# Redesigning a minibinder for a Stappia metal-binding protein

The surface our binder covers is made mostly of loops, with a little helix and strand. It is rich in arginine and lysine, and it also presents a tryptophan and a leucine. It belongs to a metal-binding protein from Stappia sp., and the sequence shown may be one domain of that protein.

Target: MASDLTSSIIGHDDPARSGTASAIVTVCKTCRARHVDEDGATHYGERVGEDVSRRLAEALRALDLDGRVALADVGCMAGCGRPCSVAVQAVGKAGYLFGDIVTDEEVAAIAAFAGQHIDLEDGWCSSLQRPEALKRKTLARLPAPLPLPPLAGALREAAE

Starting binder, 81 residues: QNMYEMFERMRDLFIKRLGPNPDLEKYFKEIEMSDDDFEDAITIMAAMIANPGMSFKEAYDLVKNDNELTKKYWELAKELQ

Predicted starting complex, target first:
């Protein structure tokens, strides 16, 4: 565990390639394919998150980002009405939740955005600045986490 | 207050300060009713309000290409509410 953080394993002093990820992409494992039948009714079919996650791993590798972007999955991020939901996050940066990630183009756009996100100091960008295939798919943009305030009393001196 | 309401207030403010803009109104007819579209429209209007004489095309290109200025004008838009 600790040894995986050394930068010398790859033969270069590049911590992003040998140690700590610069961003994390998280895929909802419980999302089900959304189908609209001939009557216009919506129904949900098979789980697709594992397939999306696999295709994301391939897309990150194609962009040479697999050493800098961690890929994870969770049970649910409350985006199930617009499957598949995918989050892009990093410490100290604005975070994003996208929905309706289905096609290879959309998966590739998530991977490209993860690379773009690394280069944004605070993670913030407008939707016009993001890859075209992600347009209108933003479920949420969360501000970078603020430092937690000290609790009243005993911890005040330590926090300041 | 939701993003559509913020968009409508900004559009009213824009018209009050700068008058109607045909290119901007054409753009509004082309966008869909997503929060992403409203955010972009709001930021474009804020840039034009802050820089009288800036064309719609200049503001659109700014919001697409200049992260620091786009952030500044988005914050300004929130303050103008």
């Amino acid at each position: 565990m600790a040894s995986d953080l050394t930068s010398s394993i790859i033969g270069h002093d590049d911590p992003a390639r040998s140690g700590t990820a610069s961003a994390i992409v998280t895929v909802c494992k419980t999302c089900r394919a959304r189908h609209v039948d001939e009557d216009g009714a919506t129904h949900y079919g098979e789980r697709v998150g594992e397939d999306v996650s696999r295709r994301l791993a391939e897309a990150l590798r194609a962009l040479d980002l697999d050493g800098r972007v961690a890929l994870a999955d969770v049970g649910c991020m409350a985006g199930c009405g617009r499957p598949c939901s995918v989050a892009v996050q990093a410490v100290g940066k604005a975070g994003y939740l996208f929905g309706d990630i289905v096609t290879d183009e959309e998966v590739a756009a998530i991977a490209a955005f993860a690379g773009q996100h690394i280069d944004l100091e605070d993670g913030w960008c407008s939707s016009l600045q993001r890859p075209e295939a992600l347009k209108r798919k933003t479920l949420a943009r969360l501000p970078a986490p603020l430092p937690l305030p000290p609790l009243a009393g005993a911890l005040r001196e330590a926090a300041e | 207050q939701n993003m559509y309401e913020m968009f409508e207030r900004m559009r009213d403010l824009f018209i009050k300060r700068l008058g109607p803009n045909p290119d901007l109104e054409k753009y509004f007819k082309e966008i869909e009713m997503s929060d992403d579209d409203f955010e972009d429209a709001i930021t474009i209007m804020a840039a034009m309000i802050a820089n009288p004489g800036m064309s719609f095309k200049e503001a659109y290109d700014l919001v697409k290409n200049d992260n620091e200025l786009t952030k500044k004008y988005w914050e300004l838009a929130k303050e103008l509410q």

Nothing here is measured: the structures and all effects on binding are a model's predictions. Each candidate is made from the reference, meaning the best design so far, and compared with it. Mutations are always in the binder.

## 1. E39->W and W74->Y

What happens if helix 3 gains a tryptophan while helix 5 trades its own for tyrosine?

Result: Predicted affinity falls, and the starting design stays the reference. E39 forms a salt bridge with target R141, whereas W39 finds no lasting partner. Y74 still rests against target W124, so the lost charge pair is the likelier cause, though the mutations are not tested apart.

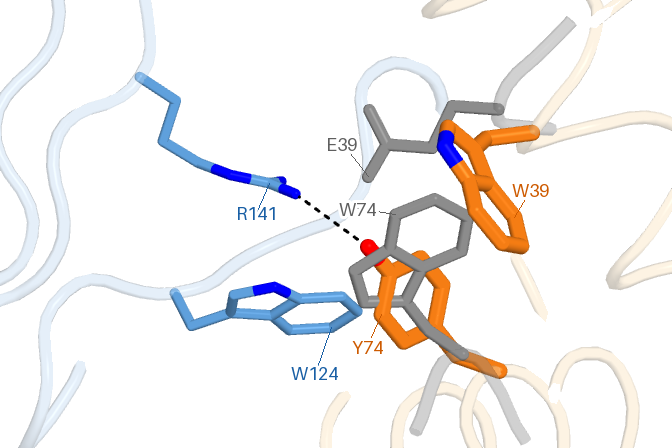
W74->Y and E39->W near target W124 and R141, with old side chains gray, new ones orange and target residues blue. Here and below, any dashes link polar atoms that lie close in one sampled model; the discussion ignores those that don't recur across predictions.

## 2. D36->Y and N67->G

How about an aromatic ring in helix 3 and a glycine in helix 5?

Result: The candidate scores far below the reference. D36 pairs with target R130 and hydrogen-bonds to target T138 and the R136 backbone. Binder N67 bonds to target Q129 and the W124 backbone. The mutant cannot be placed reliably, but tyrosine lacks the charge and glycine has no side chain, so either could be responsible.

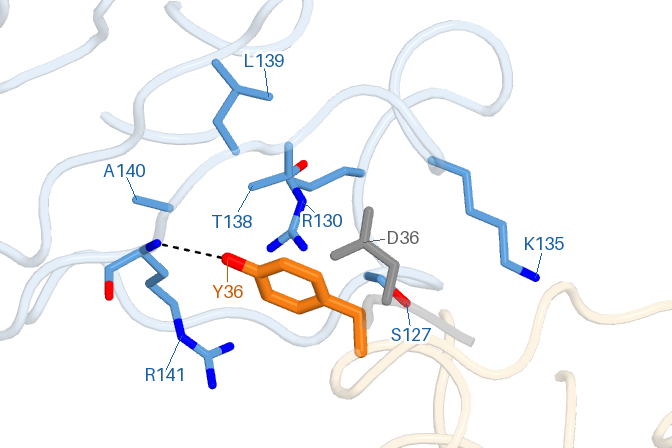
D36->Y among target residues including S127, R130 and T138.

## 3. K64->M

Can methionine stand in for a lysine of helix 4?

Result: The mutation is predicted to be damaging. K64 lies against target L128, while M64 only grazes target L128 and Q129, and binder T70 loses its hydrogen bond to Q129. A greasier side chain does not automatically fit a leucine better.

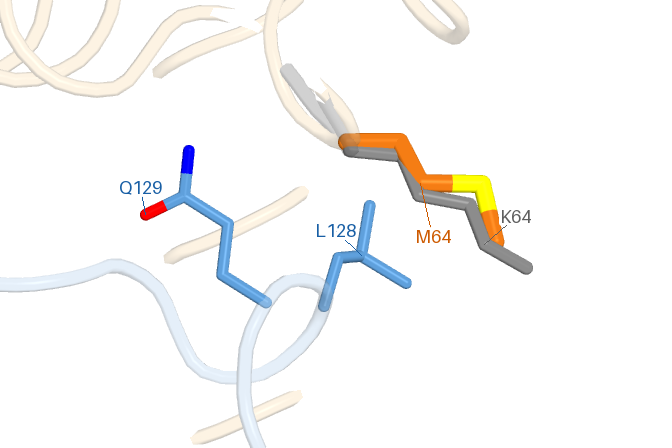
K64->M beside target L128 and Q129.

## 4. K71->I

What does isoleucine do in place of a lysine of helix 5?

Result: Predicted affinity falls. K71 does two jobs, forming a salt bridge with target D122 and leaning on target W124. Isoleucine is shorter and uncharged, which plausibly explains the loss, although its own placement is uncertain.

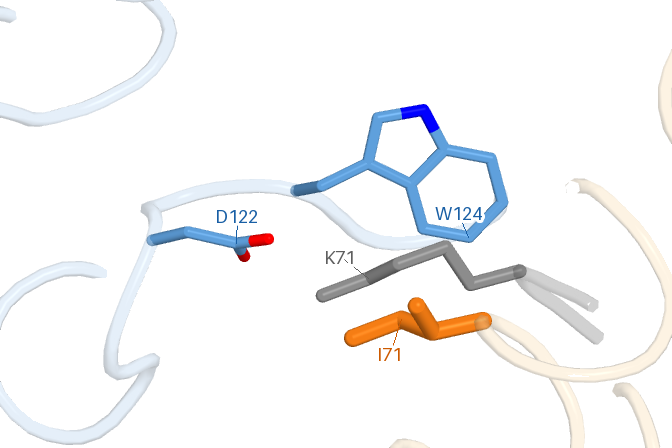
K71->I beside target D122 and W124.

## 5. K26->E and K57->E

What follows from reversing two charges, in helices 2 and 4?

Result: Predicted affinity rises, and this candidate becomes the reference. Neither position keeps contact with the target before or after, so contacts do not explain the gain. A more negative binder may be drawn to this basic patch from a distance.

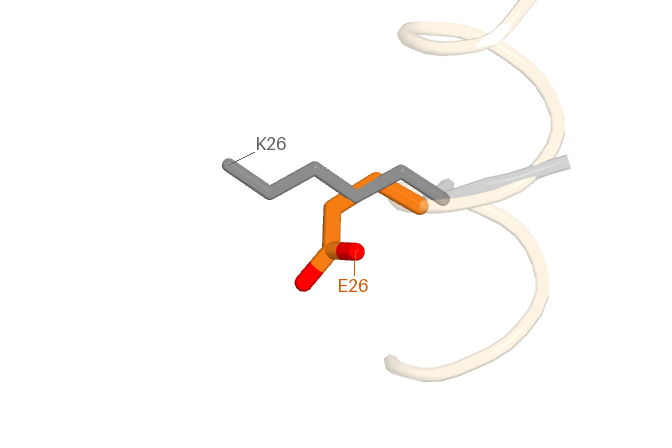
K26->E, with no target residue near enough to draw.

## 6. D66->S and K71->R

Suppose a loop aspartate becomes serine and position 71 takes arginine: what changes?

Result: This pair scores below the reference. R71 keeps the contacts with target D122 and W124, and position 66 still brushes target Q129. However, hydrogen bonds from binder V63 to target S126 and from binder N67 to target Q129 disappear, suggesting that one or both mutations shift their neighbours.

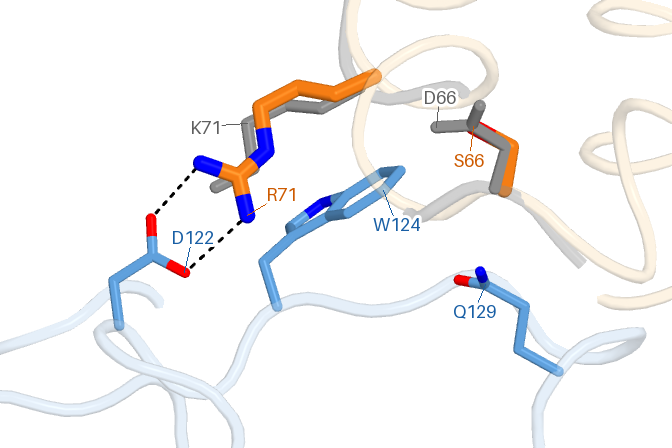
K71->R and D66->S with target D122, W124 and Q129.

## 7. K64->R and T70->I

How does the binder fare with arginine in helix 4 and isoleucine in helix 5?

Result: Predicted affinity falls sharply. In the reference, K64 meets target L128, while T70 touches target W124 and hydrogen-bonds to Q129. Isoleucine lacks threonine's hydroxyl and arginine has a bulkier tip than lysine, but with no trustworthy mutant complex, the cause remains open.

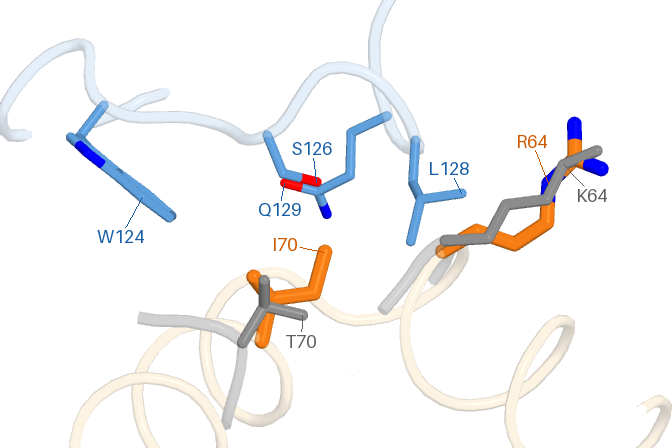
T70->I and K64->R with target W124, S126, L128 and Q129.

## 8. E26->K and D37->E

What if position 26 returns to lysine and an acid in helix 3 grows by one carbon?

Result: The combination is predicted to be damaging. E37 keeps the salt bridge to target R136, but neighbouring D36 loses its packing and hydrogen bond with that residue. The longer acid may disturb the fit, or K26, though out of contact, may undo part of the earlier gain.

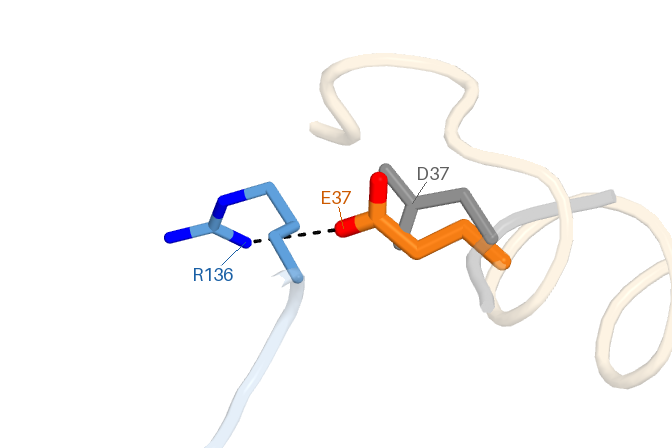
D37->E beside target R136.

## 9. T43->L

Does it matter whether this helix 3 position holds threonine or leucine?

Result: Leucine is predicted to be advantageous and joins the reference. T43 has no stable contact, and L43 only just reaches target S126. Binder D36 gains a hydrogen bond to the target K137 backbone, while binder V63 loses its bond to S126. The benefit may be indirect, since leucine generally suits a helix better than threonine.

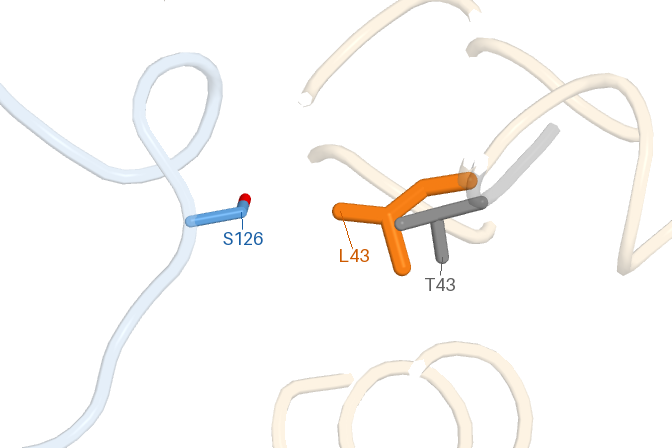
T43->L beside target S126.

## 10. P20->G

What comes of swapping a rigid loop proline for flexible glycine?

Result: The mutation is predicted to be tolerated, scoring about level with the reference, and is not adopted here. Neither residue engages the target, which fits the lack of effect.

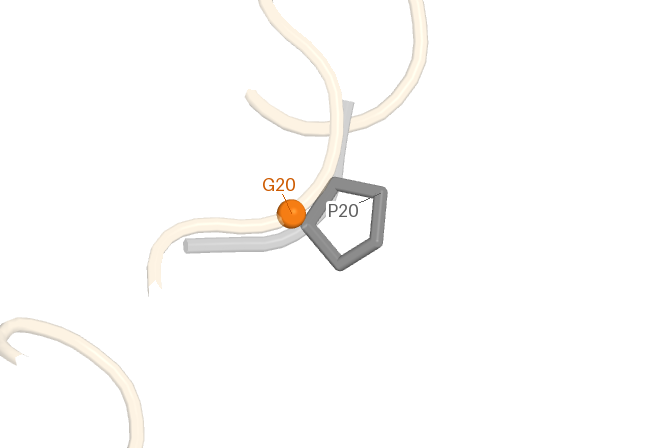
P20->G, with no target residue close enough to show.

## 11. P20->G and S34->N

And if that glycine comes with an asparagine in the loop before helix 3?

Result: The candidate scores above the reference, and both mutations carry forward. Like serine, N34 sits against target R136, but it adds a hydrogen bond to that residue's backbone. Since P20->G alone changes little, the longer reach of the asparagine probably supplies the gain.

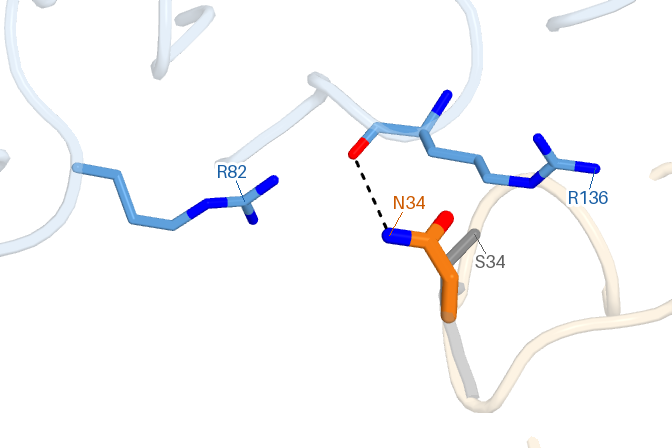
S34->N with target R82 and R136.

## 12. D37->N and K71->Y

What is the effect of putting neutral residues at two charged positions in helices 3 and 5?

Result: Predicted affinity falls a long way. N37 trades the salt bridge with target R136 for a hydrogen bond to target K135. Y71 stays against target W124 but has no charge to pair with D122. Binder N34 also loses its bond to the R136 backbone. Both broken salt bridges may contribute.

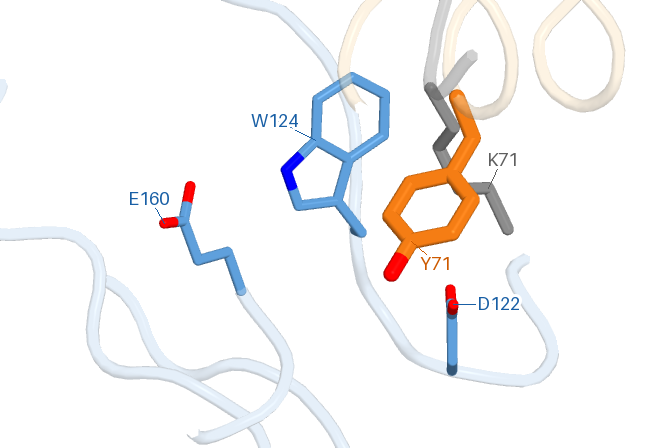
K71->Y with target D122, W124 and E160.

## 13. N34->F

How does phenylalanine compare with asparagine at this loop position?

Result: It scores below the reference. F34 still lies against target R136 but cannot make the hydrogen bond to its backbone. A new bond from binder E39 to the target S127 backbone apparently does not compensate. Serine and phenylalanine both lack asparagine's bond, which supports its importance.

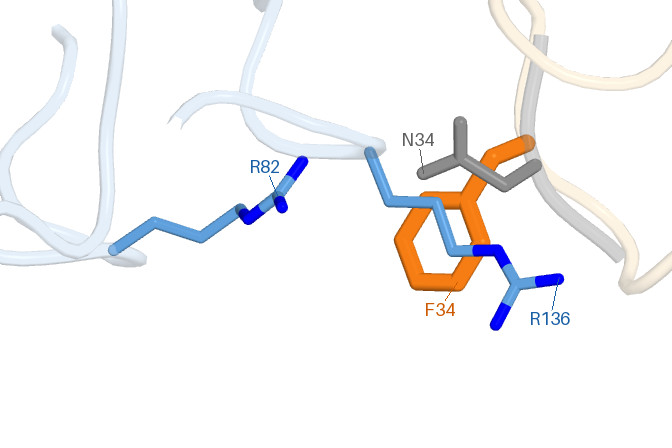
N34->F with target R82 and R136.

## 14. D36->R and K71->Y

Where do arginine in helix 3 and tyrosine in helix 5 take us?

Result: The pair is predicted to be severely damaging. In the reference, D36 pairs with target R130 and bonds to the target backbone from R136 to T138. Arginine would bring positive charge into this site, and Y71 gives up the charge that pairs with target D122. Both explanations are inferences, as the mutant's binding geometry is unresolved.

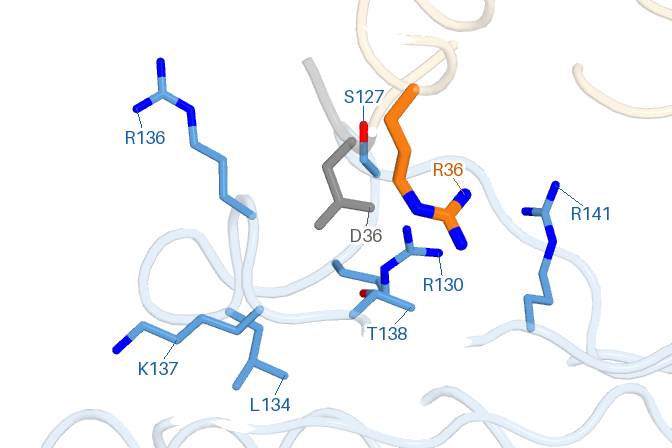
D36->R among target residues including R130, R136, K137 and T138.

## 15. E39->K and W74->M

What do you expect from lysine in helix 3 together with methionine in helix 5?

Result: The candidate scores far below the reference. K39 puts a positive charge near target R141, where glutamate forms a salt bridge, and binder D36 loses its pairing with target R130. M74 still contacts target W124. Repulsion is a likely cause, though losing the large ring may also count.

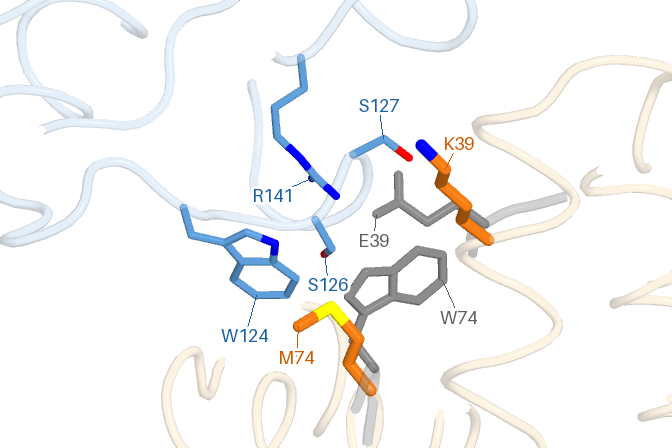
E39->K and W74->M with target W124, S126, S127 and R141.

## What this target wants

The best design is candidate 11, carrying P20->G, K26->E, S34->N, T43->L and K57->E. It scores far above the start, and its interface is modelled with confidence.

Final binder: QNMYEMFERMRDLFIKRLGGNPDLEEYFKEIEMNDDDFEDAILIMAAMIANPGMSFEEAYDLVKNDNELTKKYWELAKELQ

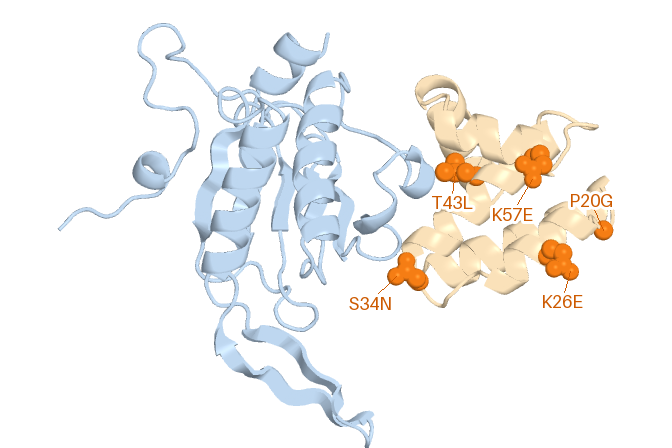
The final complex, with the target pale blue, the binder pale orange and the side chains that differ from the start as orange spheres.

The predictions favor acids facing the target's arginines: binder E32 and D37 at R136, D36 at R130, and E39 at R141. The short aspartate at 36 also bonds to the target's loop backbone, as does the favored asparagine at 34.

Alongside these, binder D40, Y60, V63 and K64 gather around target L128. Polar N67 and T70 bond to target Q129, while T70, K71 and W74 cover target W124. Lysine is the best predicted choice tried at 64 and at 71, where it also reaches target D122. At or beyond the edge of the interface, the predictions favor leucine at 43 and the pair of glutamates at 26 and 57.

They argue against bulky or positive residues at 36 and 39, and against exchanging a salt bridge or hydrogen bond for hydrophobic bulk, although much of that evidence comes from paired mutations. Even charge-preserving swaps deserve caution, because a modelled contact can survive while neighbouring bonds are lost.